The target is adenosylcobinamide kinase from Bacillaceae.

Target sequence: MHFITGGAFNGKRKWVKNHYAQEHCLWLSAYDGNTLKKQCNEALPEVVVLEGLEEWVNIQIDPAILPDKQCREMMQEIEPWLAWEKADSRRRLVIIGTDISKGIVPANKEERMWRDMTGWLYQRLAAKAERVDLIWYGIEQTIKRERF

Starting minibinder sequence: GNSASFIAVILEMLEAMDELVADAEPGEIDPEEYAEEMLDYLSRIYDLSEEEQEEVFEIILHLLREYFKKKQ

In silico complex, binder last:
Amino acid sequence: MHFITGGAFNGKRKWVKNHYAQEHCLWLSAYDGNTLKKQCNEALPEVVVLEGLEEWVNIQIDPAILPDKQCREMMQEIEPWLAWEKADSRRRLVIIGTDISKGIVPANKEERMWRDMTGWLYQRLAAKAERVDLIWYGIEQTIKRERF
Amino acid sequence: GNSASFIAVILEMLEAMDELVADAEPGEIDPEEYAEEMLDYLSRIYDLSEEEQEEVFEIILHLLREYFKKKQ
């Protein structure tokens, strides 16, 4: 899996589109109302992009549920995508998550929970990823790459 | 030190770099000096291996050099 992160308006979407420009991609964006949960769909292209992981967290956040439980449930929604990728070496799952960290003190409890939950998820995704790229002011920096 | 995921270290590093470049003109900042100072700061908060310290230094240096190169 290829995980891309960086701040808002740092050029993540543009970078990913350019990086996979020669590929047939299914682009699933939280900003367009797509769901994170994988559907039973047999006709997927070899590259699938899940854009807006922080937005799926924001949409699904429930202040009445323990953050750890919600994070684990979201990881369970991602696992079928990871299994799909693993089943064929030509497949590539791409996940884009915006870094929503802001200074030392979050504005309110829900924003703090959102920040904490995305941080927790990004650490787990980075650990599972074969490649992690950071986009900063349009500059790409690979921070993890597994090599054979 | 404080053990943390390497991704968490990198994201904090970026936040500090955003603040730096918001007010800096080209030539006001020596990328190598800043990378040394930032690594020293992060090493006091996080328990970084020698390999991780070298990686953080090189990442800061690369990003700042490329950023100011594009500003010219």

All structures and changes in binding described here are computed predictions, not laboratory measurements.

## Round 1: Asp18 and Tyr67

The binder takes two swaps, aspartate 18 to glycine and tyrosine 67 to tryptophan. Asp18 hydrogen-bonds to target Trp136, while Tyr67 rests against target Trp136 and Tyr137. Predicted affinity is far lower, so the starting design stays. The variant cannot be placed reliably on the target. Glycine removes a hydrogen-bonding side chain and may loosen the helix, but neither swap is tested alone here.

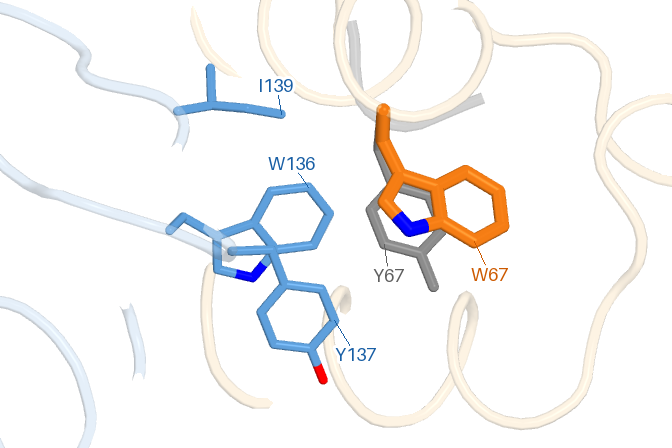
Tyrosine 67 to tryptophan, with the old side chain gray, the new one orange, and target Trp136, Tyr137 and Ile139 blue. Dashes in these pictures mark polar contacts in a single prediction; the text counts only contacts that most of the models share.

## Round 2: Lys70

Lysine 70 to glutamine changes a residue in the binder's third helix that leans on target Ile139. The result is a predicted gain, and the swap is kept. Gln70 preserves that contact and adds a hydrogen bond to the backbone of target Tyr137, which probably explains the benefit.

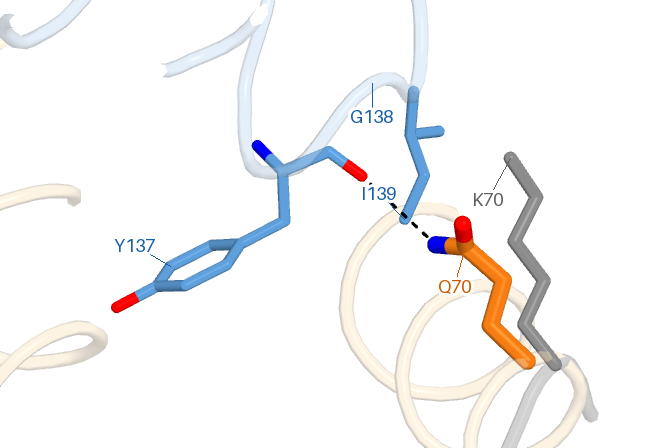
Lysine 70 to glutamine, beside target Tyr137, Gly138 and Ile139.

## Round 3: Glu15 and Glu66

Glutamate 15 to aspartate accompanies glutamate 66 to lysine. Glu15 touches target Lys102 and hydrogen-bonds to the neighboring Gly103 backbone; Glu66 contacts target Ile139. Predicted affinity is about the same, and neither swap is adopted. Lys66 still meets Ile139, while the shorter Asp15 loses its loop contacts and sits near the like-charged target Asp99. Those contacts may be worth little, or the swaps may offset each other.

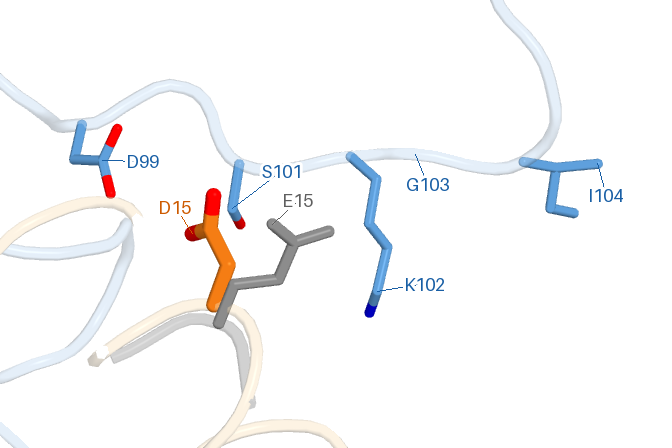
Glutamate 15 to aspartate, near target Asp99, Lys102 and Gly103.

## Round 4: Tyr67

Tyrosine 67 to tryptophan now comes alone, enlarging the ring that lies against target Trp136 and Tyr137. Predicted affinity hardly moves, so tyrosine stays. Trp67 keeps both partners, although binder Ile10 loses contact with target Ile143. Since either ring seems acceptable, Gly18 becomes the likelier cause of the first round's loss.

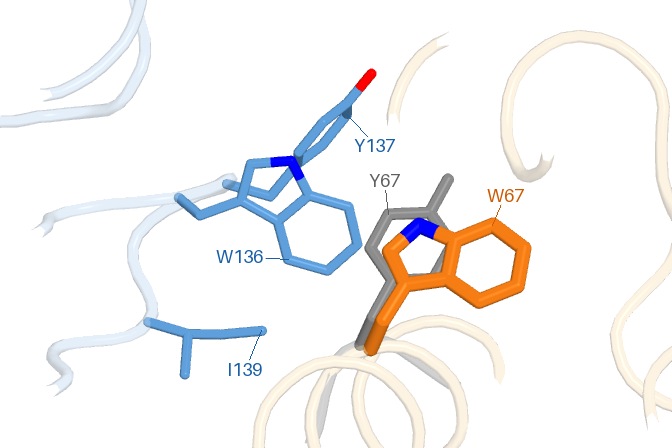
Tyrosine 67 to tryptophan, facing target Trp136, Tyr137 and Ile139.

## Round 5: Ser3

Serine 3 to tyrosine alters the start of the first helix, where serine only brushes target Ala126, Ala127 and Lys144. There is no clear predicted gain or loss, and serine remains. The new ring lies against Lys144, a contact that apparently adds little.

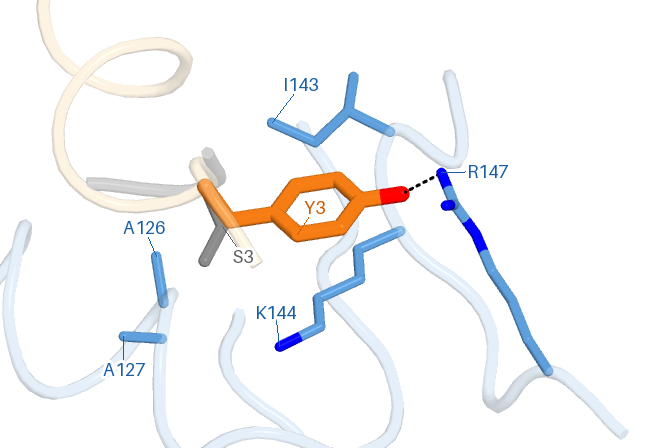
Serine 3 to tyrosine, near target Ala126, Ala127 and Lys144.

## Round 6: Met17, Glu55 and Leu64

The swaps are methionine 17 to leucine, glutamate 55 to phenylalanine and leucine 64 to alanine. Met17 presses against target Trp136, which Leu64 grazes, and Glu55 just reaches target Ile143. A large predicted loss follows, and all three are discarded. Leu17 retains Trp136 and Phe55 meets Ile143, while Ala64 has no lasting target contact. These contacts do not explain the loss; shrinking Leu64 may weaken the binder's own core.

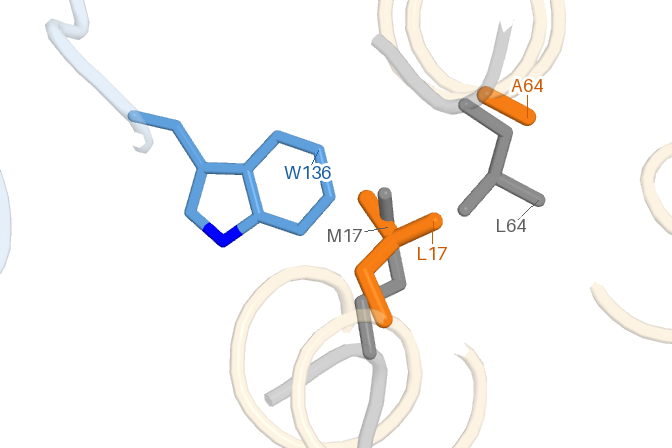
Methionine 17 to leucine and leucine 64 to alanine, around target Trp136.

## Round 7: Ser3, Leu11 and Met17

This round combines serine 3 to glutamate, leucine 11 to lysine and methionine 17 to phenylalanine. Ser3 skims the target, whereas Leu11 contacts target Asp99 and Met17 target Trp136. Predicted affinity is far lower, leaving the best design so far unchanged. No dependable bound arrangement emerges. Burying a charge at position 11 or crowding Trp136 could be responsible.

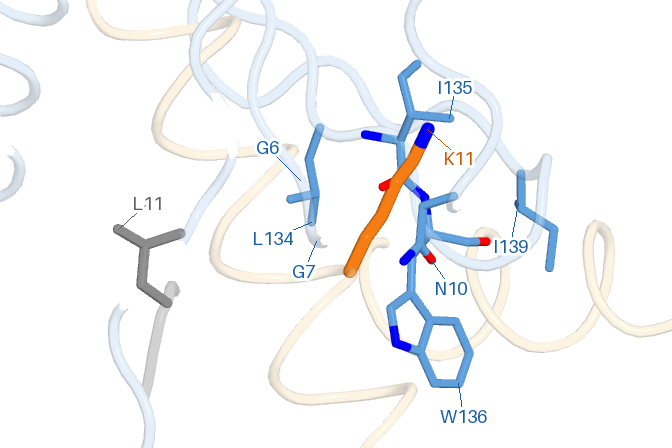
Leucine 11 to lysine, overlaid on the earlier design's pose, with target Gly6, Gly7, Leu134 and Trp136.

## Round 8: Ala4 and Glu15

Alanine 4 to glycine is paired with glutamate 15 to serine. Ala4 touches target Gln123, and Glu15 engages target Lys102 and Gly103. Predicted affinity is higher, and both swaps carry forward. Gly4 only skims target Gln123 and Ala127, as Ser15 does the target loop from Ser101 to Gly103, so no firm new contact explains the gain. Removing a negative charge near target Asp99, which the earlier aspartate preserved, may help, though the swaps cannot be separated.

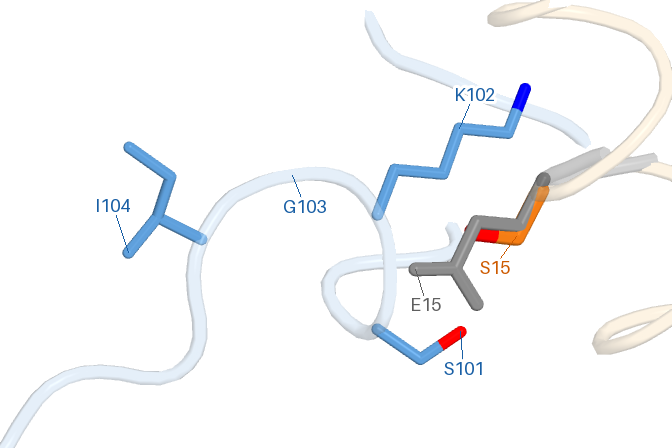
Glutamate 15 to serine, beside target Ser101, Lys102 and Gly103.

## Round 9: Leu14

Leucine 14 to lysine puts a charge where the first helix meets the hydrophobic target residues Leu134 and Trp136. This brings a predicted gain and becomes the best design so far. Lys14 lies against target Gly6 and Asp99, forming a salt bridge with the latter. Elsewhere, binder Phe6 picks up target Ile143, and binder Asp18 loses a salt bridge to target Lys102. Pairing with Asp99 plausibly outweighs what is given up.

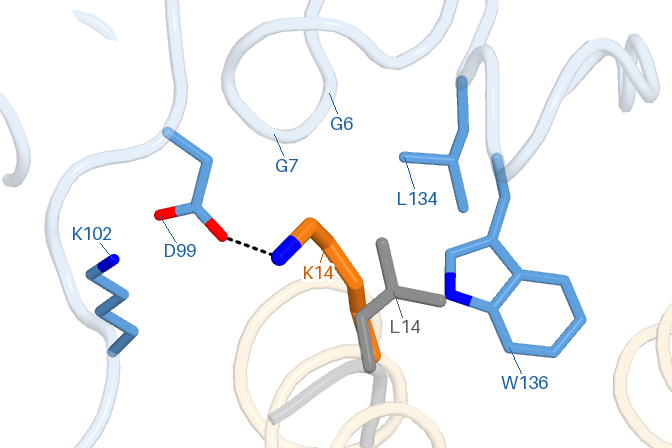
Leucine 14 to lysine, among target Gly6, Asp99, Leu134 and Trp136.

## Round 10: Leu64

Leucine 64 to asparagine changes a third-helix residue with only a glancing contact to target Trp136. The predicted loss is large, and leucine is retained. The variant has no reliable placement on the target. Together with the earlier alanine variant, this suggests that Leu64 supplies hydrophobic bulk that holds the binder's helices in position.

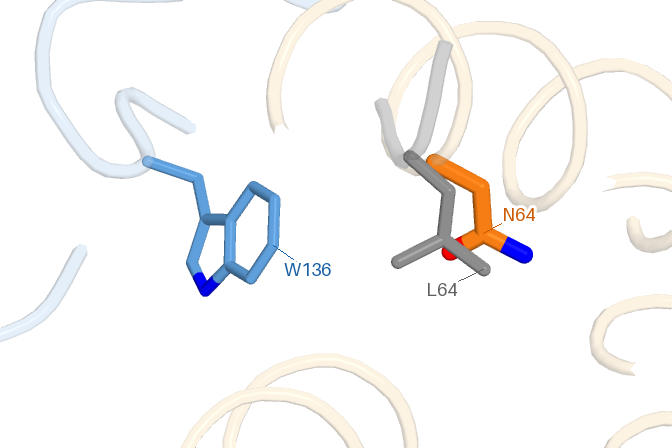
Leucine 64 to asparagine, overlaid on the earlier design's pose beside target Trp136.

## Round 11: Ile10 and Leu11

Isoleucine 10 to phenylalanine and leucine 11 to histidine replace neighbors that contact target Ile143 and Asp99, respectively. Predicted affinity is much lower, and the pair is dropped. The modelled complex is too uncertain to read contacts from. Two rigid rings may fit poorly where branched aliphatic side chains sat.

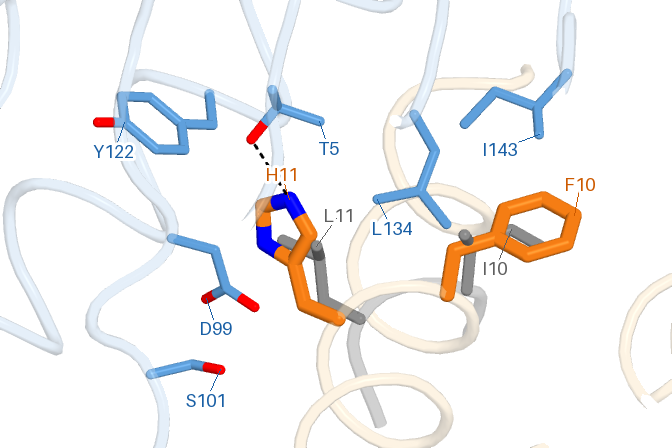
Isoleucine 10 to phenylalanine and leucine 11 to histidine, near target Asp99, Tyr122 and Ile143.

## Round 12: Asp18 and Glu55

Next come aspartate 18 to glutamate and glutamate 55 to glycine. Asp18 hydrogen-bonds to target Trp136, while Glu55 has no consistent target partner. The outcome is a large predicted loss, so neither is kept. Glu18 preserves the bond and rests on target Trp136 and Tyr137, but binder Lys14 loses target Gly6 and binder Val21 loses Tyr137. The longer acid may displace the first helix, or Gly55, still clear of the target, may destabilize the third.

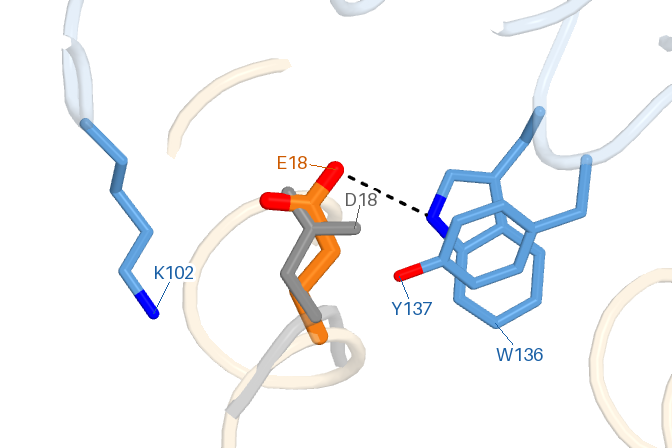
Aspartate 18 to glutamate, with target Lys102, Trp136 and Tyr137.

## Round 13: Ser5, Ile7 and Glu66

The swaps are serine 5 to alanine, isoleucine 7 to leucine and glutamate 66 to alanine. Ser5 now makes no regular target contact, Ile7 touches target Gln123 and Ala126, and Glu66 touches target Ile139. Predicted affinity is higher, and all three are adopted. Leu7 exchanges Gln123 for target Tyr122, Ala66 keeps Ile139, and Ala5 remains free. Binder Leu64 settles against target Trp136, and binder Gln70 regains its backbone hydrogen bond, which had lapsed. Better hydrophobic fit and alanine's preference for helices may both contribute.

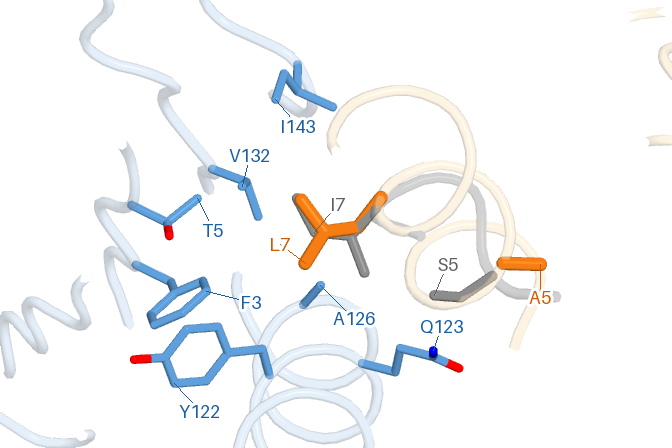
Isoleucine 7 to leucine and serine 5 to alanine, near target Tyr122, Gln123 and Ala126.

## Round 14: Ser3, Leu11 and Ile59

Serine 3 to aspartate joins leucine 11 to histidine and isoleucine 59 to leucine. Ser3 by now hydrogen-bonds to target Lys144; Leu11 and Ile59 contact target Asp99 and Gln141, respectively. With predicted affinity far lower, the set is rejected. Asp3 disengages, Leu59 keeps Gln141, and His11 meets target Asp99 and Tyr122 while hydrogen-bonding to target Thr5. Binder Phe6 loses target Ile143, and binder His62 trades target Ile139 and Glu140 for a hydrogen bond to Gln141. The new polar bonds apparently cannot repay the lost contacts.

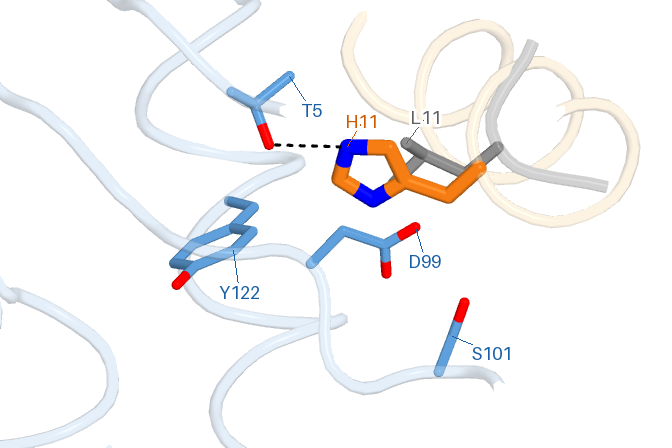
Leucine 11 to histidine, among target Thr5, Asp99, Ser101 and Tyr122.

## Round 15: Ser3 and Leu11

Serine 3 to tyrosine and leucine 11 to asparagine again alter the partners of target Lys144 and Asp99. The predicted loss is large, and the best design so far stands. Tyr3 touches Lys144 without the hydrogen bond, and Asn11 scarcely reaches Asp99. Binder Lys14 loses target Gly6, although binder Leu63 gains target Gln141. Tyrosine was neutral earlier, making Asn11 the likelier cause, but Ser3 then had no hydrogen bond to lose.

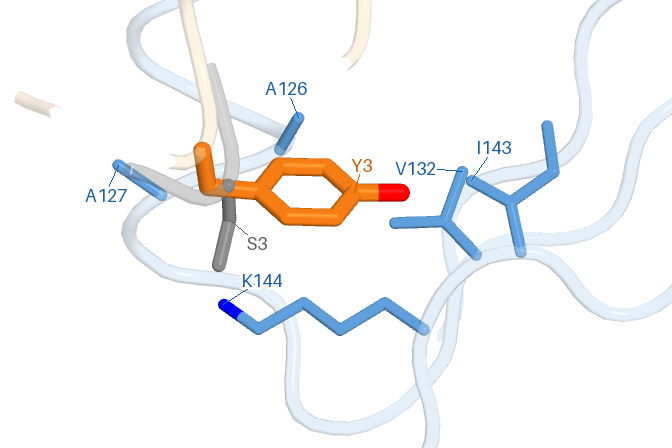
Serine 3 to tyrosine, beside target Ala126, Ile143 and Lys144.

## Round 16: Leu7, Ile59 and Gln70

Leucine 7 to phenylalanine comes with isoleucine 59 to valine and glutamine 70 to arginine. Leu7 contacts target Tyr122 and Ala126, Ile59 target Gln141, and Gln70 target Tyr137 and Ile139. Predicted affinity is far lower, and none is retained. Phe7 reaches further, including target Phe3, Thr5 and Val132, but binder Ser3 and Leu11 no longer rest against target Lys144 and Asp99. Val59 keeps Gln141, and Arg70 keeps the backbone bond but loses Ile139. The larger ring may wedge the first helix away, though any of the swaps could contribute.

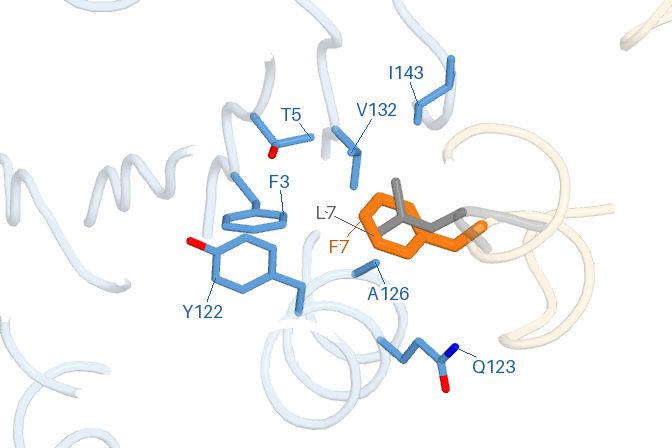
Leucine 7 to phenylalanine, among target Phe3, Thr5, Tyr122 and Val132.

## What the target wants

The best design overall comes from round 13, with predicted affinity far higher than at the start. It carries Gly4, Ala5, Leu7, Lys14, Ser15, Ala66 and Gln70.

Final sequence: GNSGAFLAVILEMKSAMDELVADAEPGEIDPEEYAEEMLDYLSRIYDLSEEEQEEVFEIILHLLRAYFKQKQ

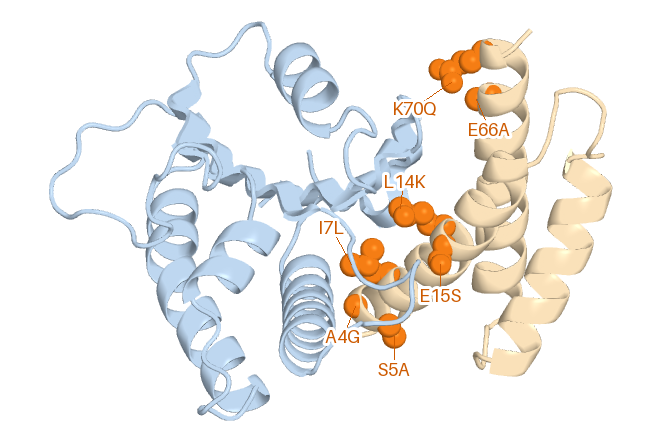
The final complex, with the target pale blue, the binder pale orange and side chains that differ from the start as orange spheres.

The predictions favor a largely hydrophobic surface around target Trp136, Tyr137 and Ile139, supplied by binder Met17, Val21, Leu63, Leu64 and an aromatic ring at position 67. Binder Ile59 and His62 cover target Gln141, while Phe6 and Ile10 of the binder cover target Ile143. Medium-sized aliphatic side chains appear to suit binder positions 7, 10 and 11.

The best-supported polar choices, each tested alone, are lysine at binder position 14, pairing with target Asp99, and glutamine at 70, bonding to the target Tyr137 backbone. Less directly, the predictions favor aspartate at 18 for target Trp136 and a small neutral residue at 15.

They argue against a small or polar replacement for binder Leu64. Combined swaps also caution against polar or charged residues at 11, aromatic rings at 7, 10 and 17, and glycine at 18 or 55. Extra contacts at one position seem to be a poor bargain when the binder's fold or overall fit suffers.